The target was a four helix bundle protein from Coriobacteriales, possibly a single domain of it.

Target sequence: MSQVFQRNRKEADTDFLSLAADIRLEVLSLVSNENVVPKRKRLILGVPMAETARSLVYNVNRANRFYPSNSFNVLERKRYLGLAMADCDQLEQDFQCLIAMKCTTASELERISGMIRDEADKVSKKRKYTRIIGRESAEDRLAAARAETERLEAVVLEQPGGYNA

Starting nanobody, numbered sequentially along the chain: QVQLVESGGGLVQPGGSLRLSCAASGFTFDEYSMNWYRQVPGQGLEWVTSITPRGIPIYADSVKGRFTVSRDNPKSTVSLQMNSLKPEDTGVYYCMAGNYSPGYEKHWGQGTQVTVSS

Here is the predicted structure of the unmutated complex.
Amino acid sequence: MSQVFQRNRKEADTDFLSLAADIRLEVLSLVSNENVVPKRKRLILGVPMAETARSLVYNVNRANRFYPSNSFNVLERKRYLGLAMADCDQLEQDFQCLIAMKCTTASELERISGMIRDEADKVSKKRKYTRIIGRESAEDRLAAARAETERLEAVVLEQPGGYNA
Amino acid sequence: QVQLVESGGGLVQPGGSLRLSCAASGFTFDEYSMNWYRQVPGQGLEWVTSITPRGIPIYADSVKGRFTVSRDNPKSTVSLQMNSLKPEDTGVYYCMAGNYSPGYEKHWGQGTQVTVSS
Repeated sequence: MSQVFQRNRKEADTDFLSLAADIRLEVLSLVSNENVVPKRKRLILGVPMAETARSLVYNVNRANRFYPSNSFNVLERKRYLGLAMADCDQLEQDFQCLIAMKCTTASELERISGMIRDEADKVSKKRKYTRIIGRESAEDRLAAARAETERLEAVVLEQPGGYNA
Repeated sequence: QVQLVESGGGLVQPGGSLRLSCAASGFTFDEYSMNWYRQVPGQGLEWVTSITPRGIPIYADSVKGRFTVSRDNPKSTVSLQMNSLKPEDTGVYYCMAGNYSPGYEKHWGQGTQVTVSS
């Protein structure tokens, strides 16, 4: 087995992983704090926020497993980074919901919002600059083309809300 | 006994630079996020910047690009390099060790005065 992406030693390749994990820890602590998420709202607000933070970690780890040695891996890596950006957006929306419901204040959430914003920036930049590293073989190009064909065929076969919209 | 001691404050002209330092003792420094807050006259406490245990810096929009936070875990110190200072940056700067976790108590320093004036 050739180089596995998780062994990439570039510092930029690991900062987004570490910050996602830190964000999850801060979110778990925040939803346990009754001054931010009241106990009566734990199930409807706290648990979904914790799940979204876990999803952020999941998505950045999955992206990190796709070494950009071919077009298929580049596309998968970008897809998971896009999902991680969406998790960051959802957490910010959840914070706006907490403020609107008067569970906490914008001042209380300023630091964690800053962390999430910085994570979104890191993930967005990594997604933008993901490109093939090394020489892509003809076999890799063929596999990528077959994967895209299968994806498009699935979209065409979906109900009218999919490809036809 | 937990101690956080800020230093490096002073008077500087607009556009100038200062470097603040915070020396920490009495706790497991490398487990804590380190934070800088400032008290602006007539206003509440304002978050300025944080740095995670692994050294990832986060900045408030008002200081991004001008301030640089760093930490030296072996020396249990956190530093704040402040460049392109503005009169709006005037205030008492506090070092804080902590995060949202109920099991991690917030520890505050006594503050250091930064004055940006002609």

The structures and binding effects described here, however plausible, were only predicted and never measured.

The first mutation, N to F at position 35 in CDR1, was predicted to be very harmful to binding. The asparagine had only grazed the target's R111, and with phenylalanine the binder could not be placed reliably. There may have been no room for a ring.

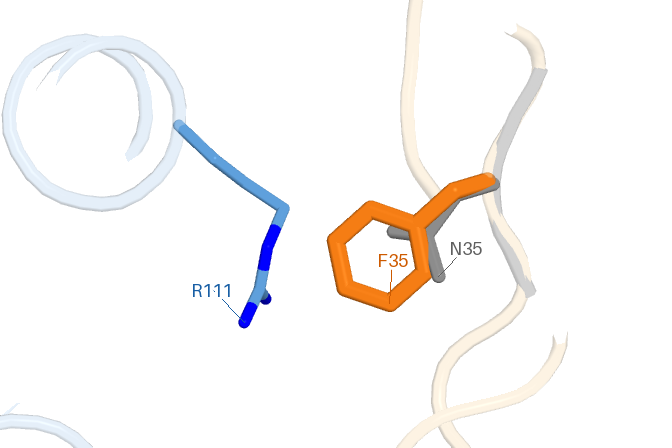
N to F at position 35, overlaid on the earlier pose near target R111, with the old side chain gray, the new one orange and target residues blue. Each close-up shows one of several predicted models, with close polar atoms joined by dashes; the discussion ignores those that don't recur across predictions.

After P to I at position 53 in CDR2, predicted binding improved. The proline had made no consistent contact, whereas isoleucine brushed the target's D22 and L25, and the binder's framework K64 gained a salt bridge to target D118. Replacing the rigid proline may have let the loop settle better. This mutant became the incumbent.

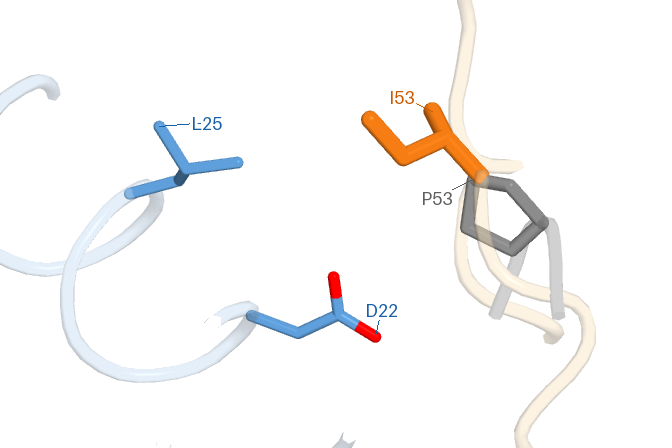
P to I at position 53, with target D22 and L25.

T to V at position 52, together with N to Y at position 99 in CDR3, likely disfavored complex formation severely. The binder's T52 had hydrogen-bonded to target D22, which valine, similar in shape but lacking the hydroxyl, cannot do. Its N99 had lightly touched target E26, S29 and R111. No dependable pose emerged, and either mutation could have been responsible.

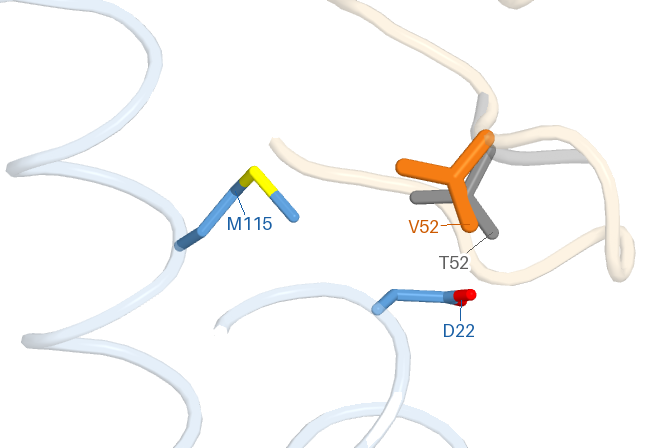
T to V at position 52, overlaid on the earlier pose, with target D22 and M115.

Given N to Q at position 35 and N to R at position 99, the next mutant was expected to bind far less well than the incumbent. Both asparagines had sat at the fringe of target R111, and again the complex could not be modelled with confidence. Longer side chains may have crowded the site, and arginine may have been repelled by R111.

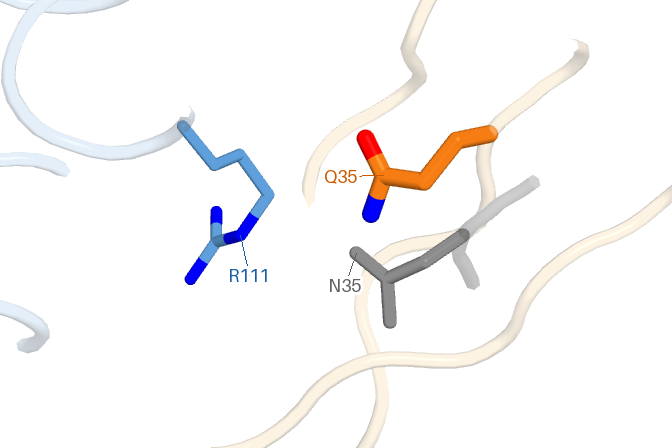
N to Q at position 35, with target R111.

Introducing Y to F at position 100 in CDR3 made predicted binding weaker. The ring still lay against target S29, L30 and R111, but it lost contact with I112, a hydrogen bond to the backbone of E108, and another from its own backbone to target N33. The hydroxyl had apparently helped anchor the loop.

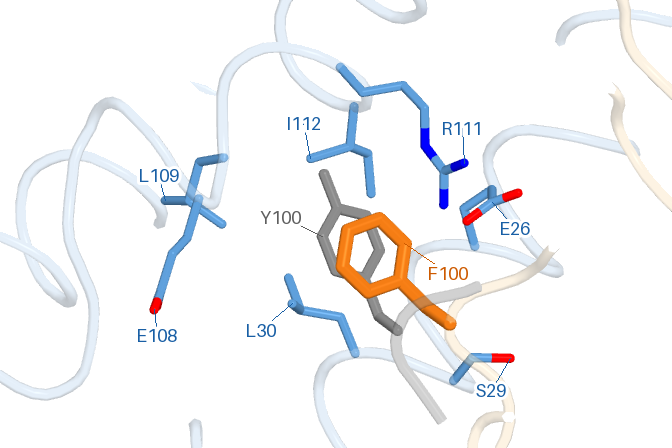
Y to F at position 100, with target residues including S29, L30, E108, R111 and I112.

The combination of R to S at position 54, G to Y at position 98 and Y to G at position 104 was computed to be highly beneficial for binding. In CDR2, serine replaced a salt bridge to target D22 with a hydrogen bond. In CDR3, where neither old residue had engaged the target steadily, Y98 now lay against target E26, S29 and R111 and hydrogen-bonded to S29, as did the backbone of G104.

The binder also repositioned: its Y100 hydrogen-bonded to target E26 and its framework W47 met target G114, while the salt bridge from its K64 disappeared. This mutant alone could not apportion the credit, and all three mutations passed into the new incumbent.

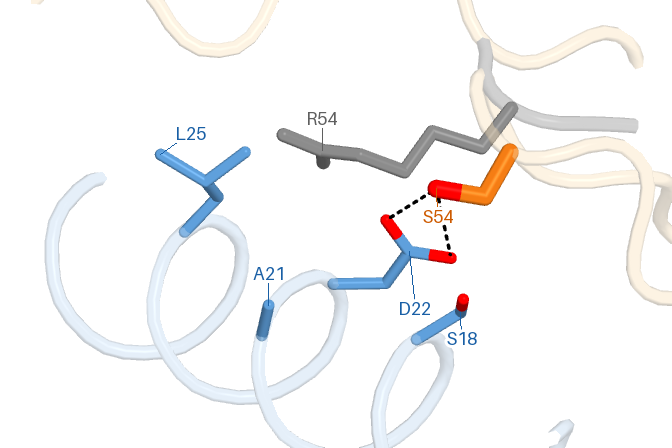
R to S at position 54, with target S18, A21, D22 and L25.

After E to R at position 105 in CDR3, modelled binding remained comparable. Neither side chain held a contact with the target, which probably explained why reversing the charge mattered so little. The incumbent stayed.

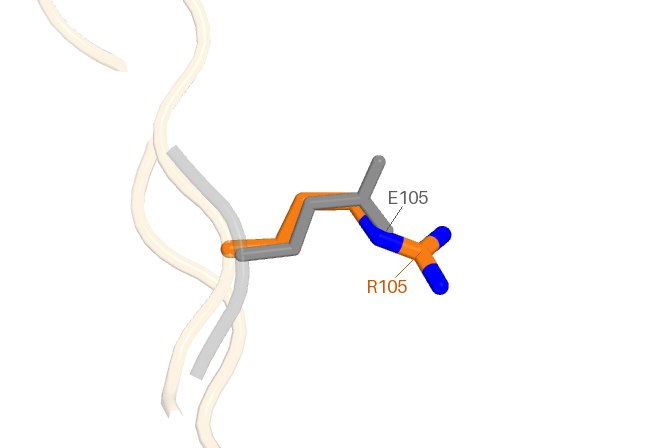
E to R at position 105, with no target residue near enough to draw.

I to Y at position 56 with I to V at position 58, both in CDR2, likely disfavored the complex strongly. The isoleucines had covered target D15, S18, L19, G114, M115 and D118. Tyrosine kept L19 but left D15 and S18 for K122 and a hydrogen bond to D118, while the shorter valine retained only G114 and M115. The binder moved, and its W47 lost target G114. A new hydrogen bond seemed poor compensation for a disturbed hydrophobic fit.

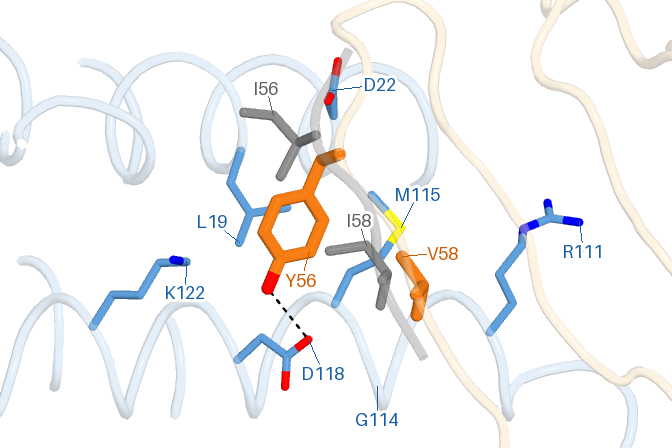
I to Y at position 56 and I to V at position 58, with target residues including L19, G114, M115, D118 and K122.

With T to M at position 52 and Y to V at position 98, the binder was expected to fall far short of the incumbent. Methionine touched target D22 and M115 but gave up the hydrogen bond to D22. Valine just reached target R111, leaving the rest of the tyrosine's footprint uncovered. Both losses plausibly contributed.

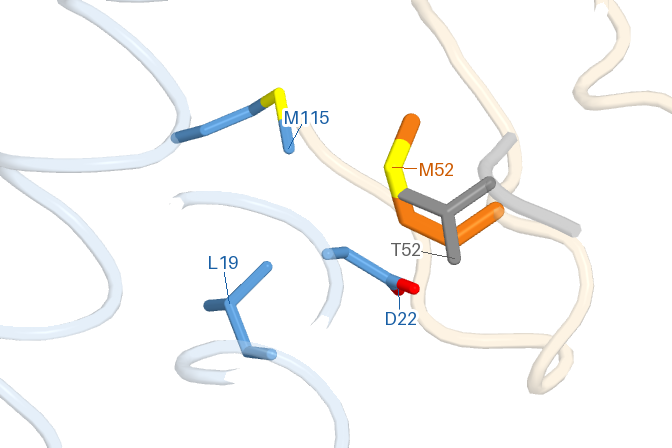
T to M at position 52, with target L19, D22 and M115.

Y to F at position 98 made little difference to predicted affinity, and the incumbent was retained. Phenylalanine stayed against target S29, without the hydrogen bond or the contacts to E26 and R111. This suggested that the ring mattered more here than the hydroxyl.

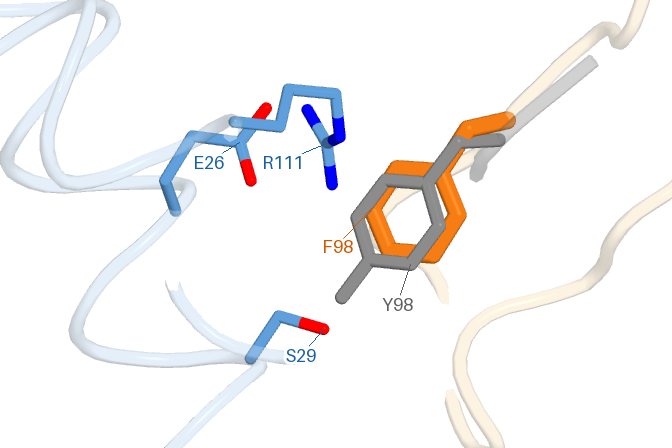
Y to F at position 98, with target E26, S29 and R111.

S to G at position 54 plus Y to G at position 98 was predicted to harm binding. G54 merely skimmed target D22, with no hydrogen bond, and G98 lost all the tyrosine's contacts. The binder's K64 regained its salt bridge to target D118, but its W47 left target G114. The result fitted a useful role for the ring, though it did not isolate one.

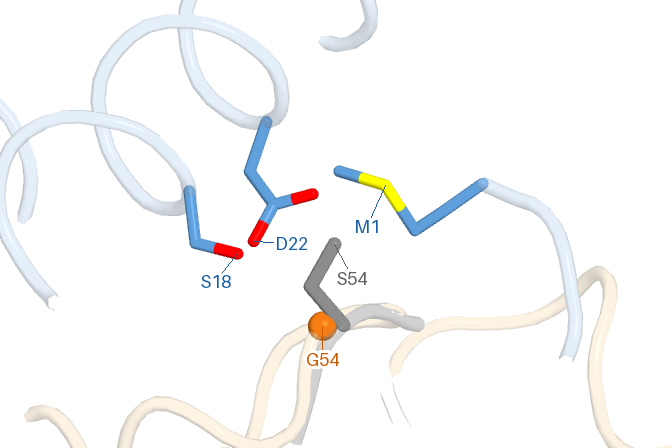
S to G at position 54, with target M1, S18 and D22.

When S to G at position 54 was paired with Y to M at position 100, computed binding deteriorated sharply. Methionine rested on target L25 and E26 as tyrosine had, but without the hydrogen bond to E26, and glycine lost hold of target D22. Giving up polar links to both carboxylates was the likely cost.

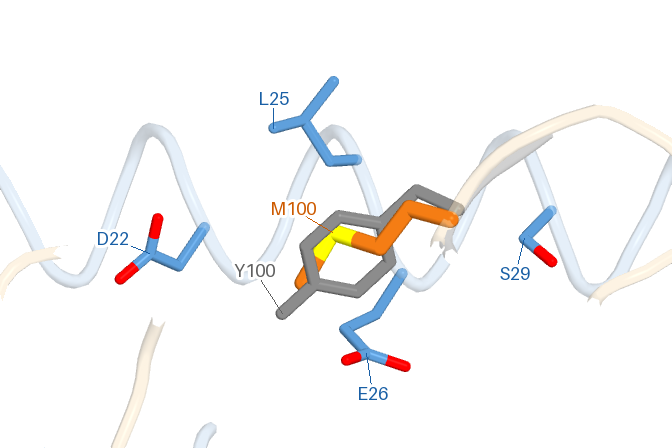
Y to M at position 100, with target D22, L25, E26 and S29.

Y to S at position 100 and K to N at position 106, both in CDR3, likely disfavored complex formation to a large degree. Serine has a hydroxyl but lacks tyrosine's reach, and it lost target E26 and only glanced off L25 and S29. Asparagine gave up the lysine's salt bridge to target E108, and the binder sat differently. The two effects could not be separated.

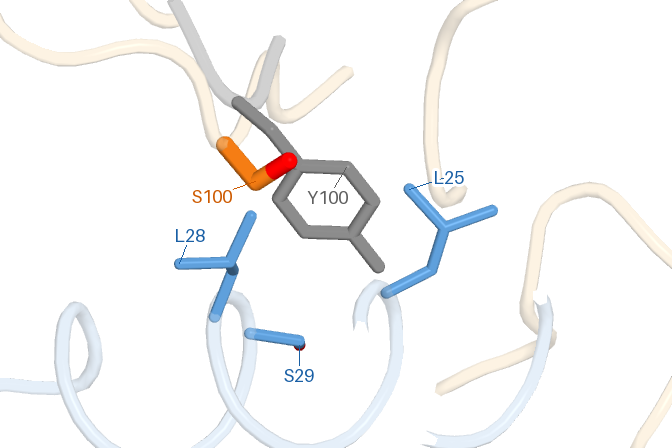
Y to S at position 100, with the old binder overlaid on the new pose beside target L25, L28 and S29.

Given G to D at position 103 in CDR3, the mutant was expected to bind less well than the incumbent. The glycine backbone had hydrogen-bonded to target N33, whereas aspartate made no lasting contact, and the binder's W47 slipped off target G114. The loop may have needed glycine's small size or backbone freedom.

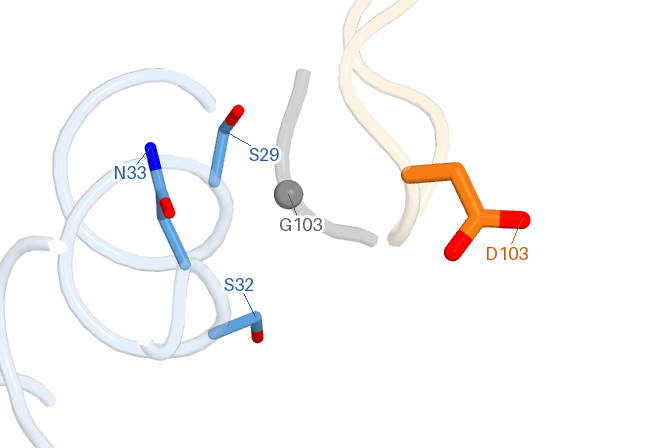
G to D at position 103, with target S29, S32 and N33.

Restoring the original residue, with S to R at position 54, made modelled binding weaker. Arginine recovered its contact with target S18 and its salt bridge to D22, so the contacts alone did not explain the loss. Perhaps ordering and desolvating a long charged side chain cost more than it returned. This reversal did isolate serine as the better residue in this background.

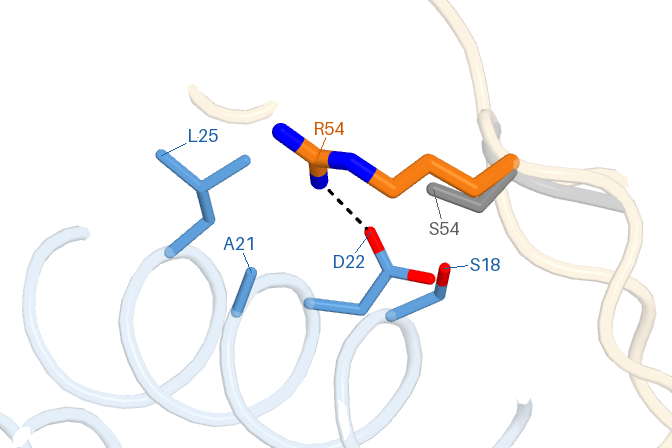
S to R at position 54, with target S18, A21, D22 and L25.

For binding, I to W at position 58 was predicted to be very damaging. The isoleucine had nestled among target L19, G114, M115 and D118, and with tryptophan no credible placement was found. The indole was probably too large for that space.

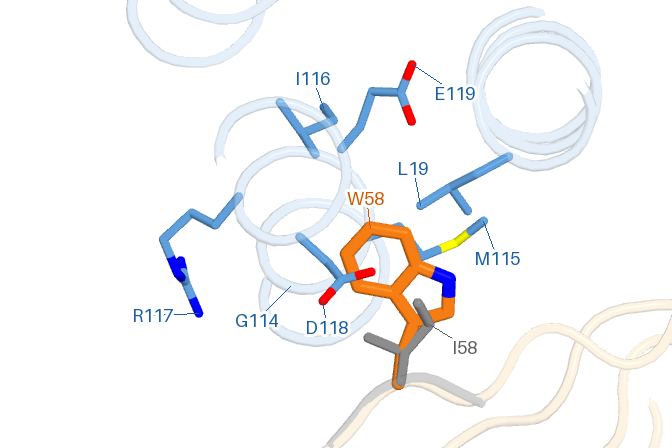
I to W at position 58, overlaid on the earlier pose, with target residues including L19, G114, M115 and D118.

After N to S at position 99 and E to R at position 105, predicted binding improved, and this mutant became the incumbent. Serine brushed target S29 just as asparagine had, and R105 remained out of contact, so local contacts offered no explanation, although the binder's placement changed. Since R105 alone had been neutral, the gain presumably came from the smaller residue at 99 or from the pairing.

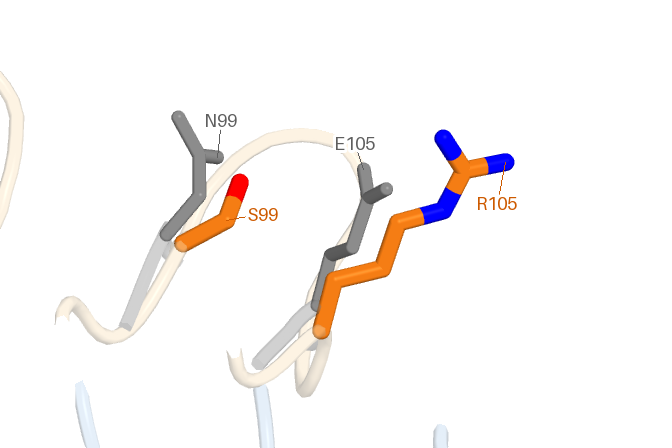
N to S at position 99 and E to R at position 105, with no target residue near enough to draw.

That mutant was the best overall, with a confidently modelled interface and far better predicted binding than the starting nanobody. It carried the new residues I53, S54, Y98, S99, G104 and R105.

Final sequence: QVQLVESGGGLVQPGGSLRLSCAASGFTFDEYSMNWYRQVPGQGLEWVTSITISGIPIYADSVKGRFTVSRDNPKSTVSLQMNSLKPEDTGVYYCMAYSYSPGGRKHWGQGTQVTVSS

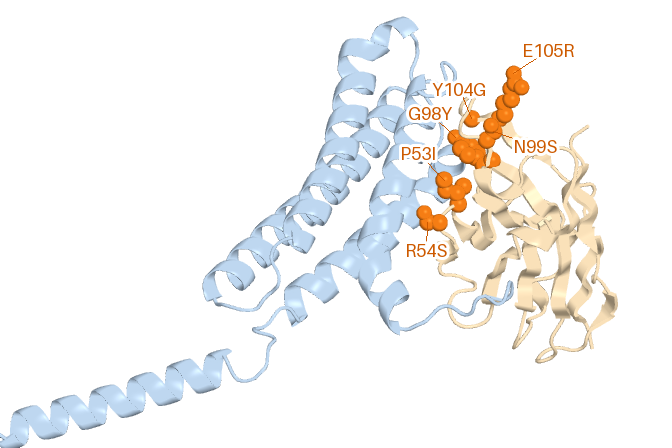
The whole final complex, with the target pale blue, the binder pale orange and the side chains that differ from the start as orange spheres.

The predictions favored a binder that combined a snug hydrophobic fit with hydrogen bonds to this target's acidic helical surface. The binder's I56 and I58 covered the patch around target L19 and M115, with its W47 alongside on target E110, R111 and G114. Target D22 was best met by small hydroxyl side chains, the binder's T52 and S54, and the neighboring position 53 did better with isoleucine than proline.

In CDR3, the predictions favored an aromatic ring at 98 against target S29, a tyrosine at 100 reaching target E26, and a small residue at 99. Glycines at 103 and 104 let the backbone approach the target, and the binder's K106 paired with target E108, though only 103 of these three was tested alone. They argued against added bulk at 35, 58 and probably 99, against arginine at 54 despite its salt bridge, and against stripping the hydroxyls from 52, 54 or 100, with much of that evidence coming from paired mutations.